The target is 3-hydroxymyristoyl/3-hydroxydecanoyl-(acyl carrier protein) dehydratase from Erwiniaceae.

Target sequence: MPGLSEELSHFVVSPPQLICHEGEPDNMRCCFIFTADFSGFHGHFPGNPVLPGIVQIMLARYTAAAGKRARLIGVRRCKFLHSIKPGDTVSVDVKPGRHTGEYQAAIACNHIPCTRIVFELEHTGAWQ

Starting nanobody, numbered sequentially along the chain: EVQLVESGGGLVQAGGSLRLSCVASGITIRNEMLAWYRQPPGNERDWVATIIGDKTVYADSVKGRFTVSRDNAKNTLYLQMNSLEPEDTATYYCWDNRRKIWGQGTLVTVSS

A model of the two together, with the target as the first chain:
């Protein structure tokens, strides 16, 4: 078990939930709240803790894997729009991309869009 | 040793209300991440709600009807359930996320 993946699970407030929308692809939603003791804030940045971009990619992977293991193949696009701080309510919504194994993540903090990620996981099968 | 003990389950008619309690021992619940789960008969355990500090998060199926709260003086977590429906029938469990500890559960039956 990766140590950072295990630590991330301590900050999950809503486990991966399959959300079904009429006429839309299903999406997987997971919510996190990182308290200041999360190791990912160490040194990033003194006096102004901000959730690192690599951790945000790991949240997207965690959510898409729906509580299972899934290897990240690559990140095709990542756009950081707004910083995420300790105590923010972080909502991660992931939907399937254009190709098998591709996913699109939208991360919001306190309902403000924060990050968009297009990434690829090793083939994991359908959410069900 | 950390223990979570749920109580307050019972039989209630649809549209009714019920308050569940989870008394914690071996920890102080003030700053802990605690959650309610429920297991409908013959089904897997489903997440209901989480509380951490002053923040609460709810599953869509219960939002607006259920409220999580805590009483730090009594070291007790509550789940207030209003506008109950038959689909709310389940054994309800208290969960300590950090320690991965379940309570024993309390059965809620909602009759039509």
């Amino acid at each position: 078990m990766p140590g950072l993946s295990e630590e991330l699970s301590h900050f999950v407030v809503s486990p991966p939930q399959l959300i079904c929308h009429e006429g839309e692809p299903d999406n997987m939603r997971c919510c996190f709240i990182f308290t200041a003791d999360f190791s990912g804030f160490h040194g990033h940045f003194p006096g102004n803790p901000v959730l690192p971009g690599i951790v945000q990619i790991m949240l997207a992977r965690y959510t898409a894997a729906a509580g299972k293991r899934a290897r990240l193949i690559g990140v095709r696009r990542c756009k950081f729009l707004h910083s995420i701080k300790p105590g923010d309510t972080v909502s991660v919504d992931v939907k399937p991309g254009r190709h098998t194994g591709e996913y699109q993540a939208a991360i919001a903090c306190n309902h403000i869009p924060c990050t968009r990620i297009v990434f690829e996981l090793e083939h994991t099968g359908a959410w069900q | 040793e950390v223990q979570l003990v749920e109580s307050g389950g019972g039989l209630v008619q649809a549209g009714g209300s019920l308050r569940l309690s989870c008394v914690a021992s071996g920890i102080t619940i003030r700053n802990e991440m605690l959650a309610w789960y429920r297991q409908p008969p013959g089904n897997e355990r489903d997440w209901v709600a989480t509380i951490i500090g002053d923040k609460t998060v709810y599953a869509d199926s219960v939002k607006g009807r259920f409220t999580v709260s805590r009483d730090n003086a009594k070291n007790t977590l509550y789940l207030q359930m209003n506008s109950l429906e038959p689909e709310d029938t389940a054994t309800y469990y208290c969960w300590d996320n950090r320690r991965k500890i379940w309570g024993q559960g309390t059965l809620v039956t909602v009759s039509s």

All structures and binding outcomes here are computed predictions, not measurements.

Consider N97Q/K100I, which is predicted to hurt binding severely compared with the starting design, our initial reference. In the reference, Asn97 in the binder's CDR3 hydrogen-bonds to the backbone of the target's helical residues Ser9 and His10, while nearby binder Lys100 only grazes them. The mutant cannot be placed reliably on the target. Glutamine's extra methylene may put the amide out of register with that backbone, but the effects of the two mutations cannot be separated.

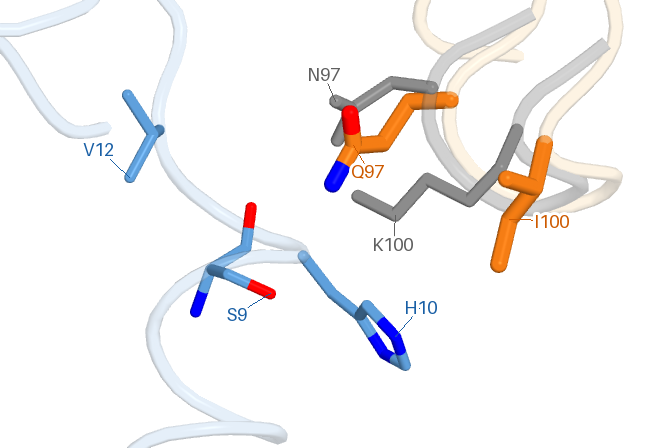
N97Q/K100I is overlaid on the reference pose, with old side chains in gray, new ones in orange, and target Ser9, His10 and Val12 in blue. These views use one predicted model apiece and draw its polar contacts as dashes; the text follows the consensus of the predictions, so the two can differ.

Per the model, M33L/N97Y probably lowers affinity sharply. Met33, in the binder's CDR1, lies against target Phe11, Val12 and Val13 in the reference. Leucine keeps the hydrophobic character but adds a branch, while tyrosine replaces the hydrogen-bonding amide at binder position 97 with a rigid ring. No dependable binding mode emerges, and either mutation could be responsible.

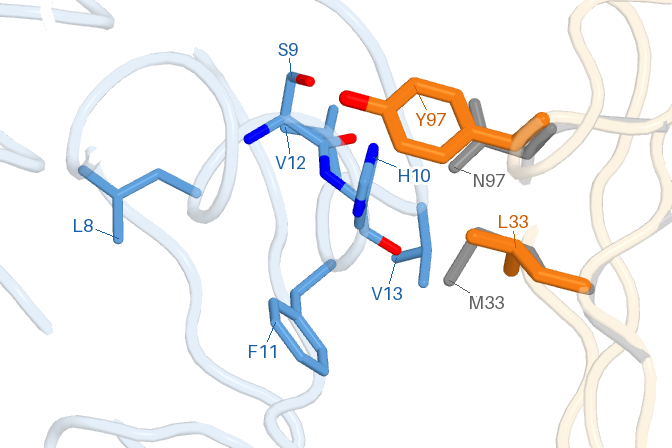
M33L/N97Y is overlaid on the reference pose beside target Leu8 through Val13.

Introduced into the binder alone, N97F gives a predicted affinity that is badly compromised. The phenylalanine side chain cannot make the hydrogen bonds that asparagine offers to target Ser9 and His10, and the complex becomes uncertain. This single mutation suggests that the target backbone here needs a polar partner.

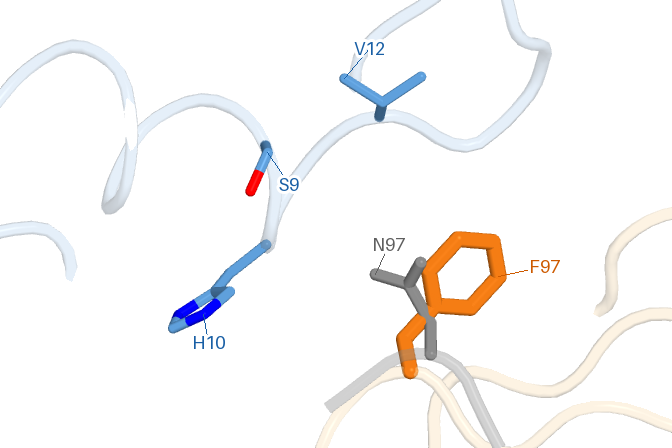
N97F is superimposed on the reference pose near target Ser9, His10 and Val12.

The prediction for N97R/K100S is roughly affinity-neutral. Binder Arg97 hydrogen-bonds to the backbone of target Ser9 and Val12 and rests against His10 and Val12, while binder Ser100 makes no lasting contact. Position 97 can therefore hold a large residue. Arginine plausibly fits because its flexible chain brings several hydrogen-bond donors to the backbone. With no clear gain, the reference is unchanged.

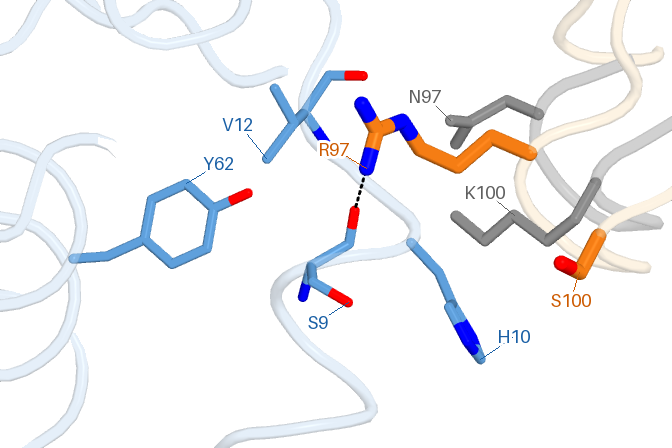
N97R/K100S is shown with target Ser9, His10, Val12 and Tyr62.

With T50M, the binder is expected to grip the target far less well. Thr50 in its CDR2 does two jobs, hydrogen-bonding to the backbone of target Val13 and packing against the same loop residue. Methionine is longer and has no hydroxyl, so a lost bond, crowding or both may explain why the mutant finds no convincing placement.

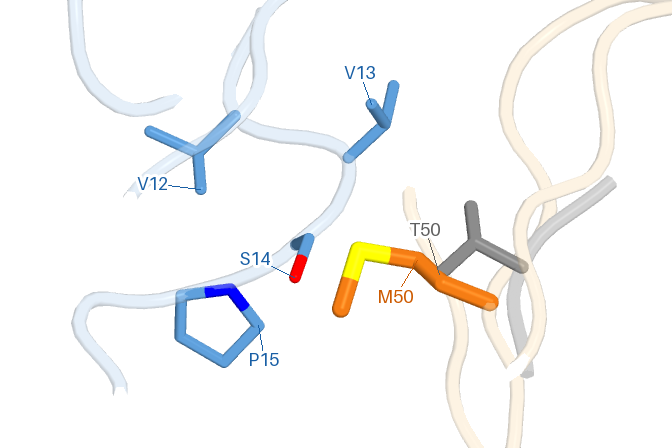
T50M is shown beside target Val12, Val13, Ser14 and Pro15.

Consider I52K/K100R, which is predicted to hurt binding. In the binder's CDR2, Ile52 lightly touches target Val13, Ile33 and Thr35, whereas Lys52 only brushes Thr35. Binder Arg100 gains hydrogen bonds to target Ser9 and His10. Elsewhere, however, binder Met33 loses its packing with target Val12, and binder Asn97 loses its bond to the target Ser9 backbone. Neither mutation can be blamed alone, but the pair shows that new hydrogen bonds need not improve an interface when existing contacts are lost.

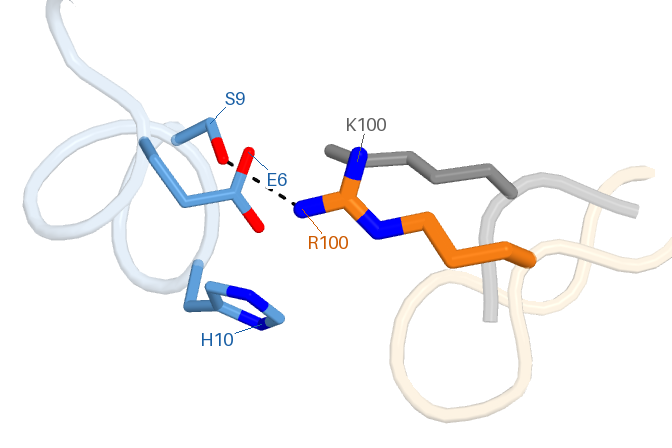
K100R is shown with target Glu6, Ser9 and His10.

Per the model, N97E probably lowers affinity greatly. The mutant has no well-defined position on the target. A charged glutamate side chain accepts hydrogen bonds but cannot donate them, so it is likely a poor replacement for asparagine opposite the backbone carbonyls around target Ser9 and His10.

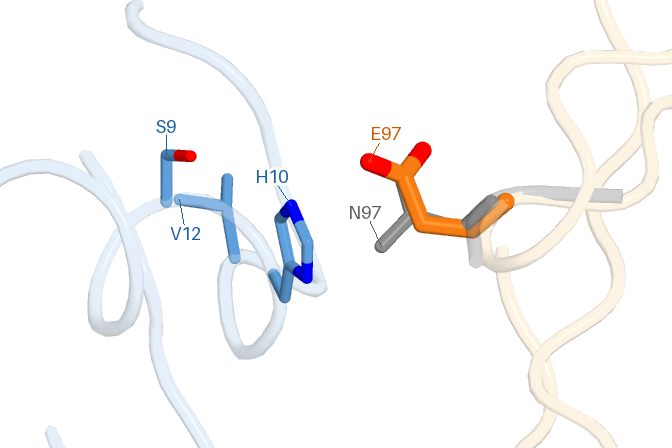
N97E is shown near target Ser9, His10 and Val12.

Introduced together, V57Y/N97S give a computed affinity that is heavily compromised. In the reference, Val57 in the binder's CDR2 sits against target Val13. Tyrosine may crowd that contact, and serine may be too short to reach the backbone of target Ser9 and His10. Without a reliable complex for the mutant, both explanations remain open. The starting design is still the reference.

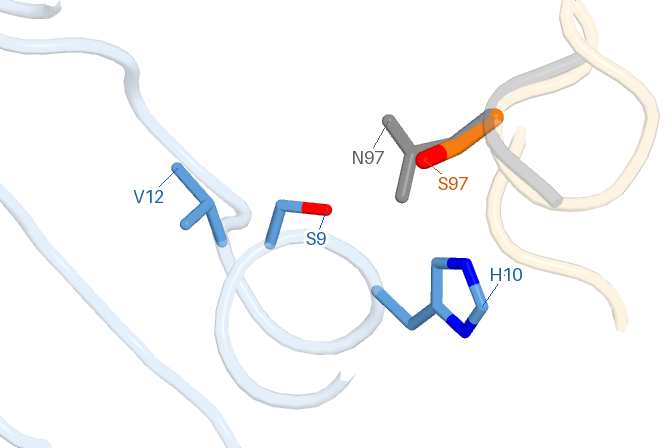
N97S is overlaid on the reference pose with target Ser9, His10 and Val12.

With M33N, the binder is predicted to grip the target far better. Where methionine packs against target Phe11, Val12 and Val13, binder Asn33 hydrogen-bonds to the backbone of target His10 and Val12. Binder Ile52 also settles against target Thr35. The likely lesson is that this stretch, where helix gives way to loop, offers backbone groups that suit a small amide, even though several of its side chains are hydrophobic. M33N is carried forward in the new reference.

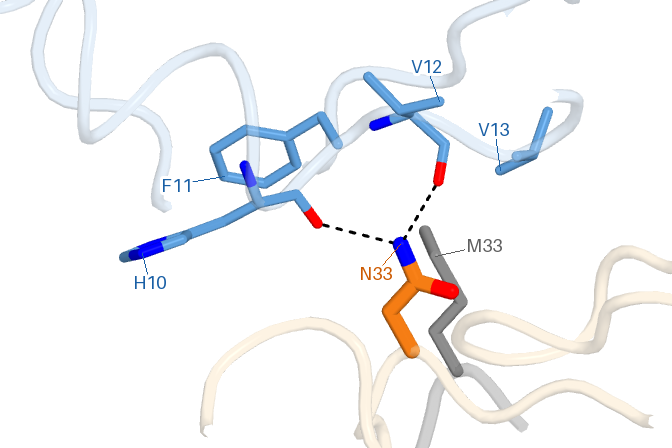
M33N is shown with target His10, Phe11, Val12 and Val13.

Against this reference, T50W is modelled as strongly affinity-reducing. Tryptophan puts a large indole where threonine both touches target Val13 and bonds to its backbone. No trustworthy complex results, as might be expected if the ring holds the target loop away from the binder.

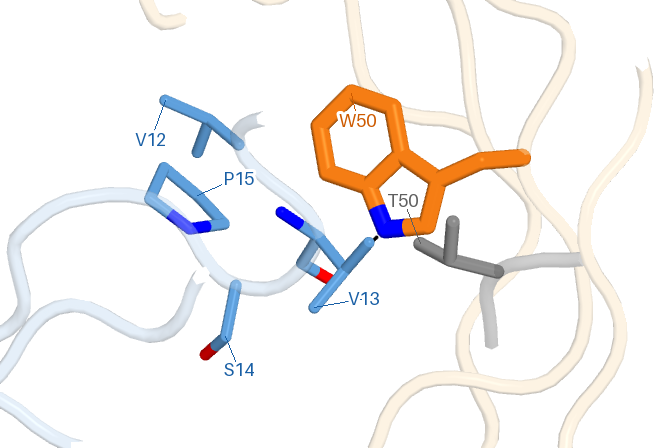
T50W is shown beside target Val12, Val13, Ser14 and Pro15.

Take T50F, which is predicted to hurt binding severely. Phenylalanine is smaller than tryptophan, but it is still much bulkier than threonine and offers no side-chain hydrogen bond to target Val13. The binder's placement is again unresolved.

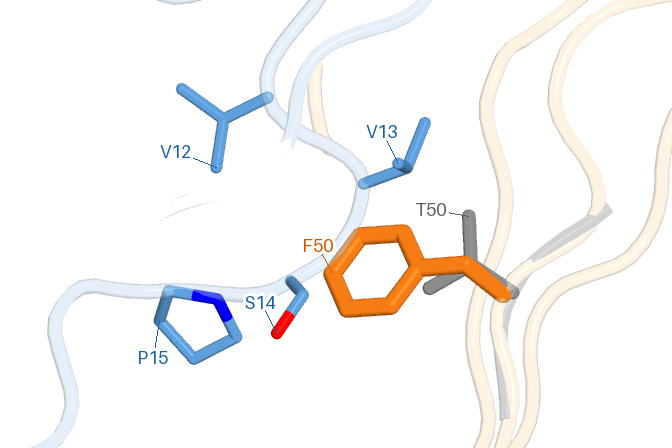
T50F is superimposed on the reference pose beside target Val12, Val13, Ser14 and Pro15.

Per the model, T50L probably causes a large drop in affinity. Leucine could in principle pack against target Val13, yet it too yields no settled binding mode. Together with the methionine and aromatic mutants, it suggests that hydrophobic bulk cannot replace threonine's compact shape and hydroxyl. All four change both properties, so they do not reveal which matters more.

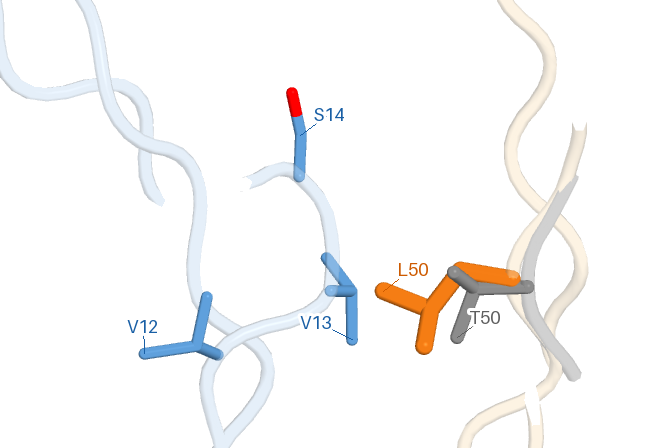
T50L is overlaid on the reference pose near target Val12, Val13 and Ser14.

Introduced into the binder, V57D gives a predicted affinity that is severely compromised. Valine provides a nonpolar contact with target Val13, and the aspartate mutant cannot be positioned with confidence. A carboxylate here would probably give up water without finding a polar partner in return.

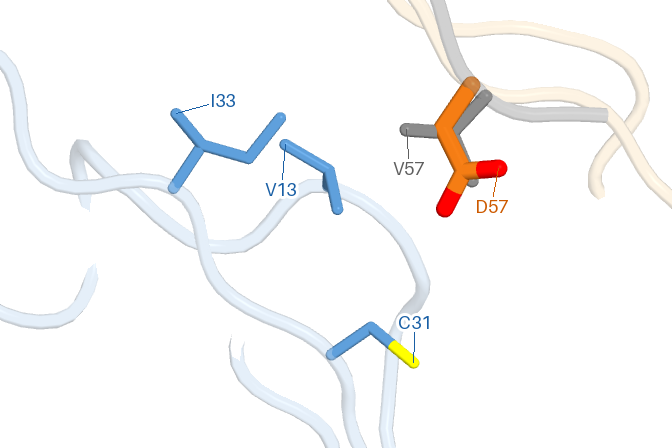
V57D is shown with target Val13, Cys31 and Ile33.

The prediction for N31G/G53E is affinity-enhancing. Binder position 31, in CDR1, makes no persistent target contact as either asparagine or glycine. In CDR2, Gly53 has none either, but Glu53 reaches target Thr35 and packs against it. That added contact may outweigh the cost of bringing a negative charge close to target Asp37, although an indirect effect of binder Gly31 on loop shape cannot be excluded. Both mutations join M33N in the reference.

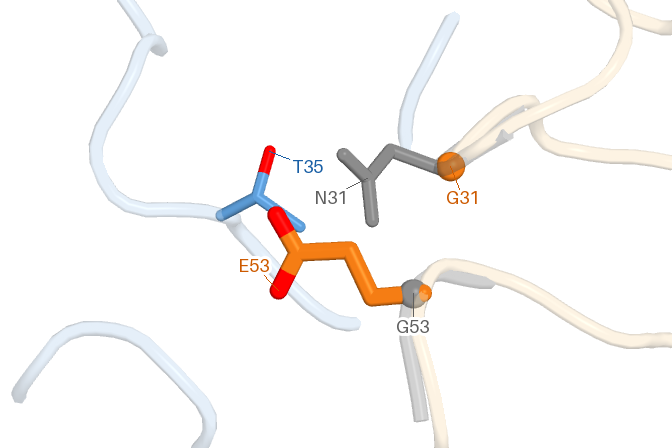
N31G/G53E is shown with target Thr35.

With E53D, the binder is expected to grip the target about as well as the reference does. The shorter aspartate only skims target Thr35, but the close approach to the like charge of target Asp37 is gone, and binder Lys55 gains a hydrogen bond to the backbone of target Gly87. These changes may roughly cancel. The reference keeps Glu53.

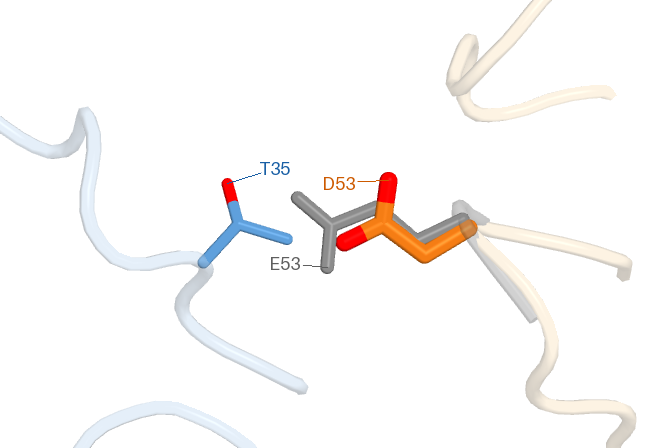
E53D is shown beside target Thr35.

Consider N33D, which is predicted to hurt binding greatly. Aspartate has nearly the shape of asparagine, but it swaps the amide NH2 for a charged oxygen, and the mutant has no reliable binding mode. The bonds from binder Asn33 to the backbone of target His10 and Val12 thus probably depend on a donor. Since uncharged methionine still supports a complex, the negative charge is likely an added penalty. Asn33 stays.

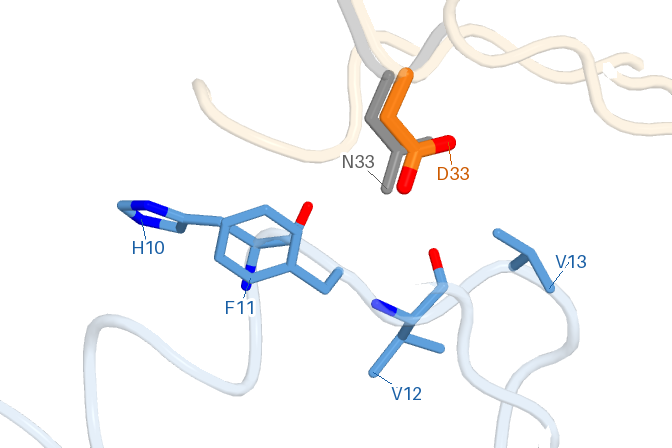
N33D is shown with target His10, Phe11, Val12 and Val13.

The best design overall is N31G/M33N/G53E, which has a confidently modelled interface and is predicted to bind far better than the starting nanobody.

Final sequence: EVQLVESGGGLVQAGGSLRLSCVASGITIRGENLAWYRQPPGNERDWVATIIEDKTVYADSVKGRFTVSRDNAKNTLYLQMNSLEPEDTATYYCWDNRRKIWGQGTLVTVSS

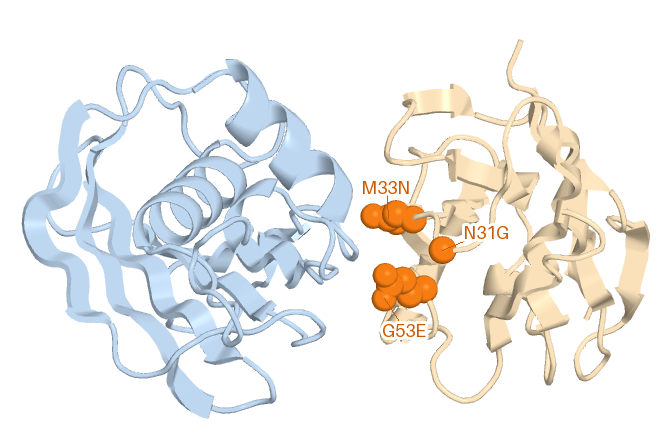
The whole final complex is shown with the target in pale blue, the binder in pale orange and the side chains changed by N31G/M33N/G53E as orange spheres.

The predictions favor a binder that hydrogen-bonds to the target backbone from Ser9 to Val13, using three binder positions. Position 33 does best with asparagine, the source of the largest predicted gain. Position 50 favors the small, hydroxyl-bearing threonine. Position 97 suits asparagine, with arginine tolerated alongside K100S, which points to a need for a well-placed donor. Binder Arg98 adds a hydrogen bond and packing at target His10.

Around these bonds, the modelled interface relies on packing. Binder Val57 meets target Val13, where a compact nonpolar side chain appears preferable. In the binder's framework, Trp47 covers target Val13, Ser14 and Pro15, and binder Tyr37 also meets that proline, though neither framework position is tested by mutation. Binder Ile52, Glu53 and Lys55 extend the interface over target Ile33, Thr35 and Gly87, with either acidic residue acceptable at position 53.

The predictions argue against negative charge at binder positions 33, 57 and 97, larger hydrophobic residues at 50, and an aromatic ring at 97. They also give no reason to pursue extra hydrogen bonds from position 100 if the central backbone contacts are lost along the way.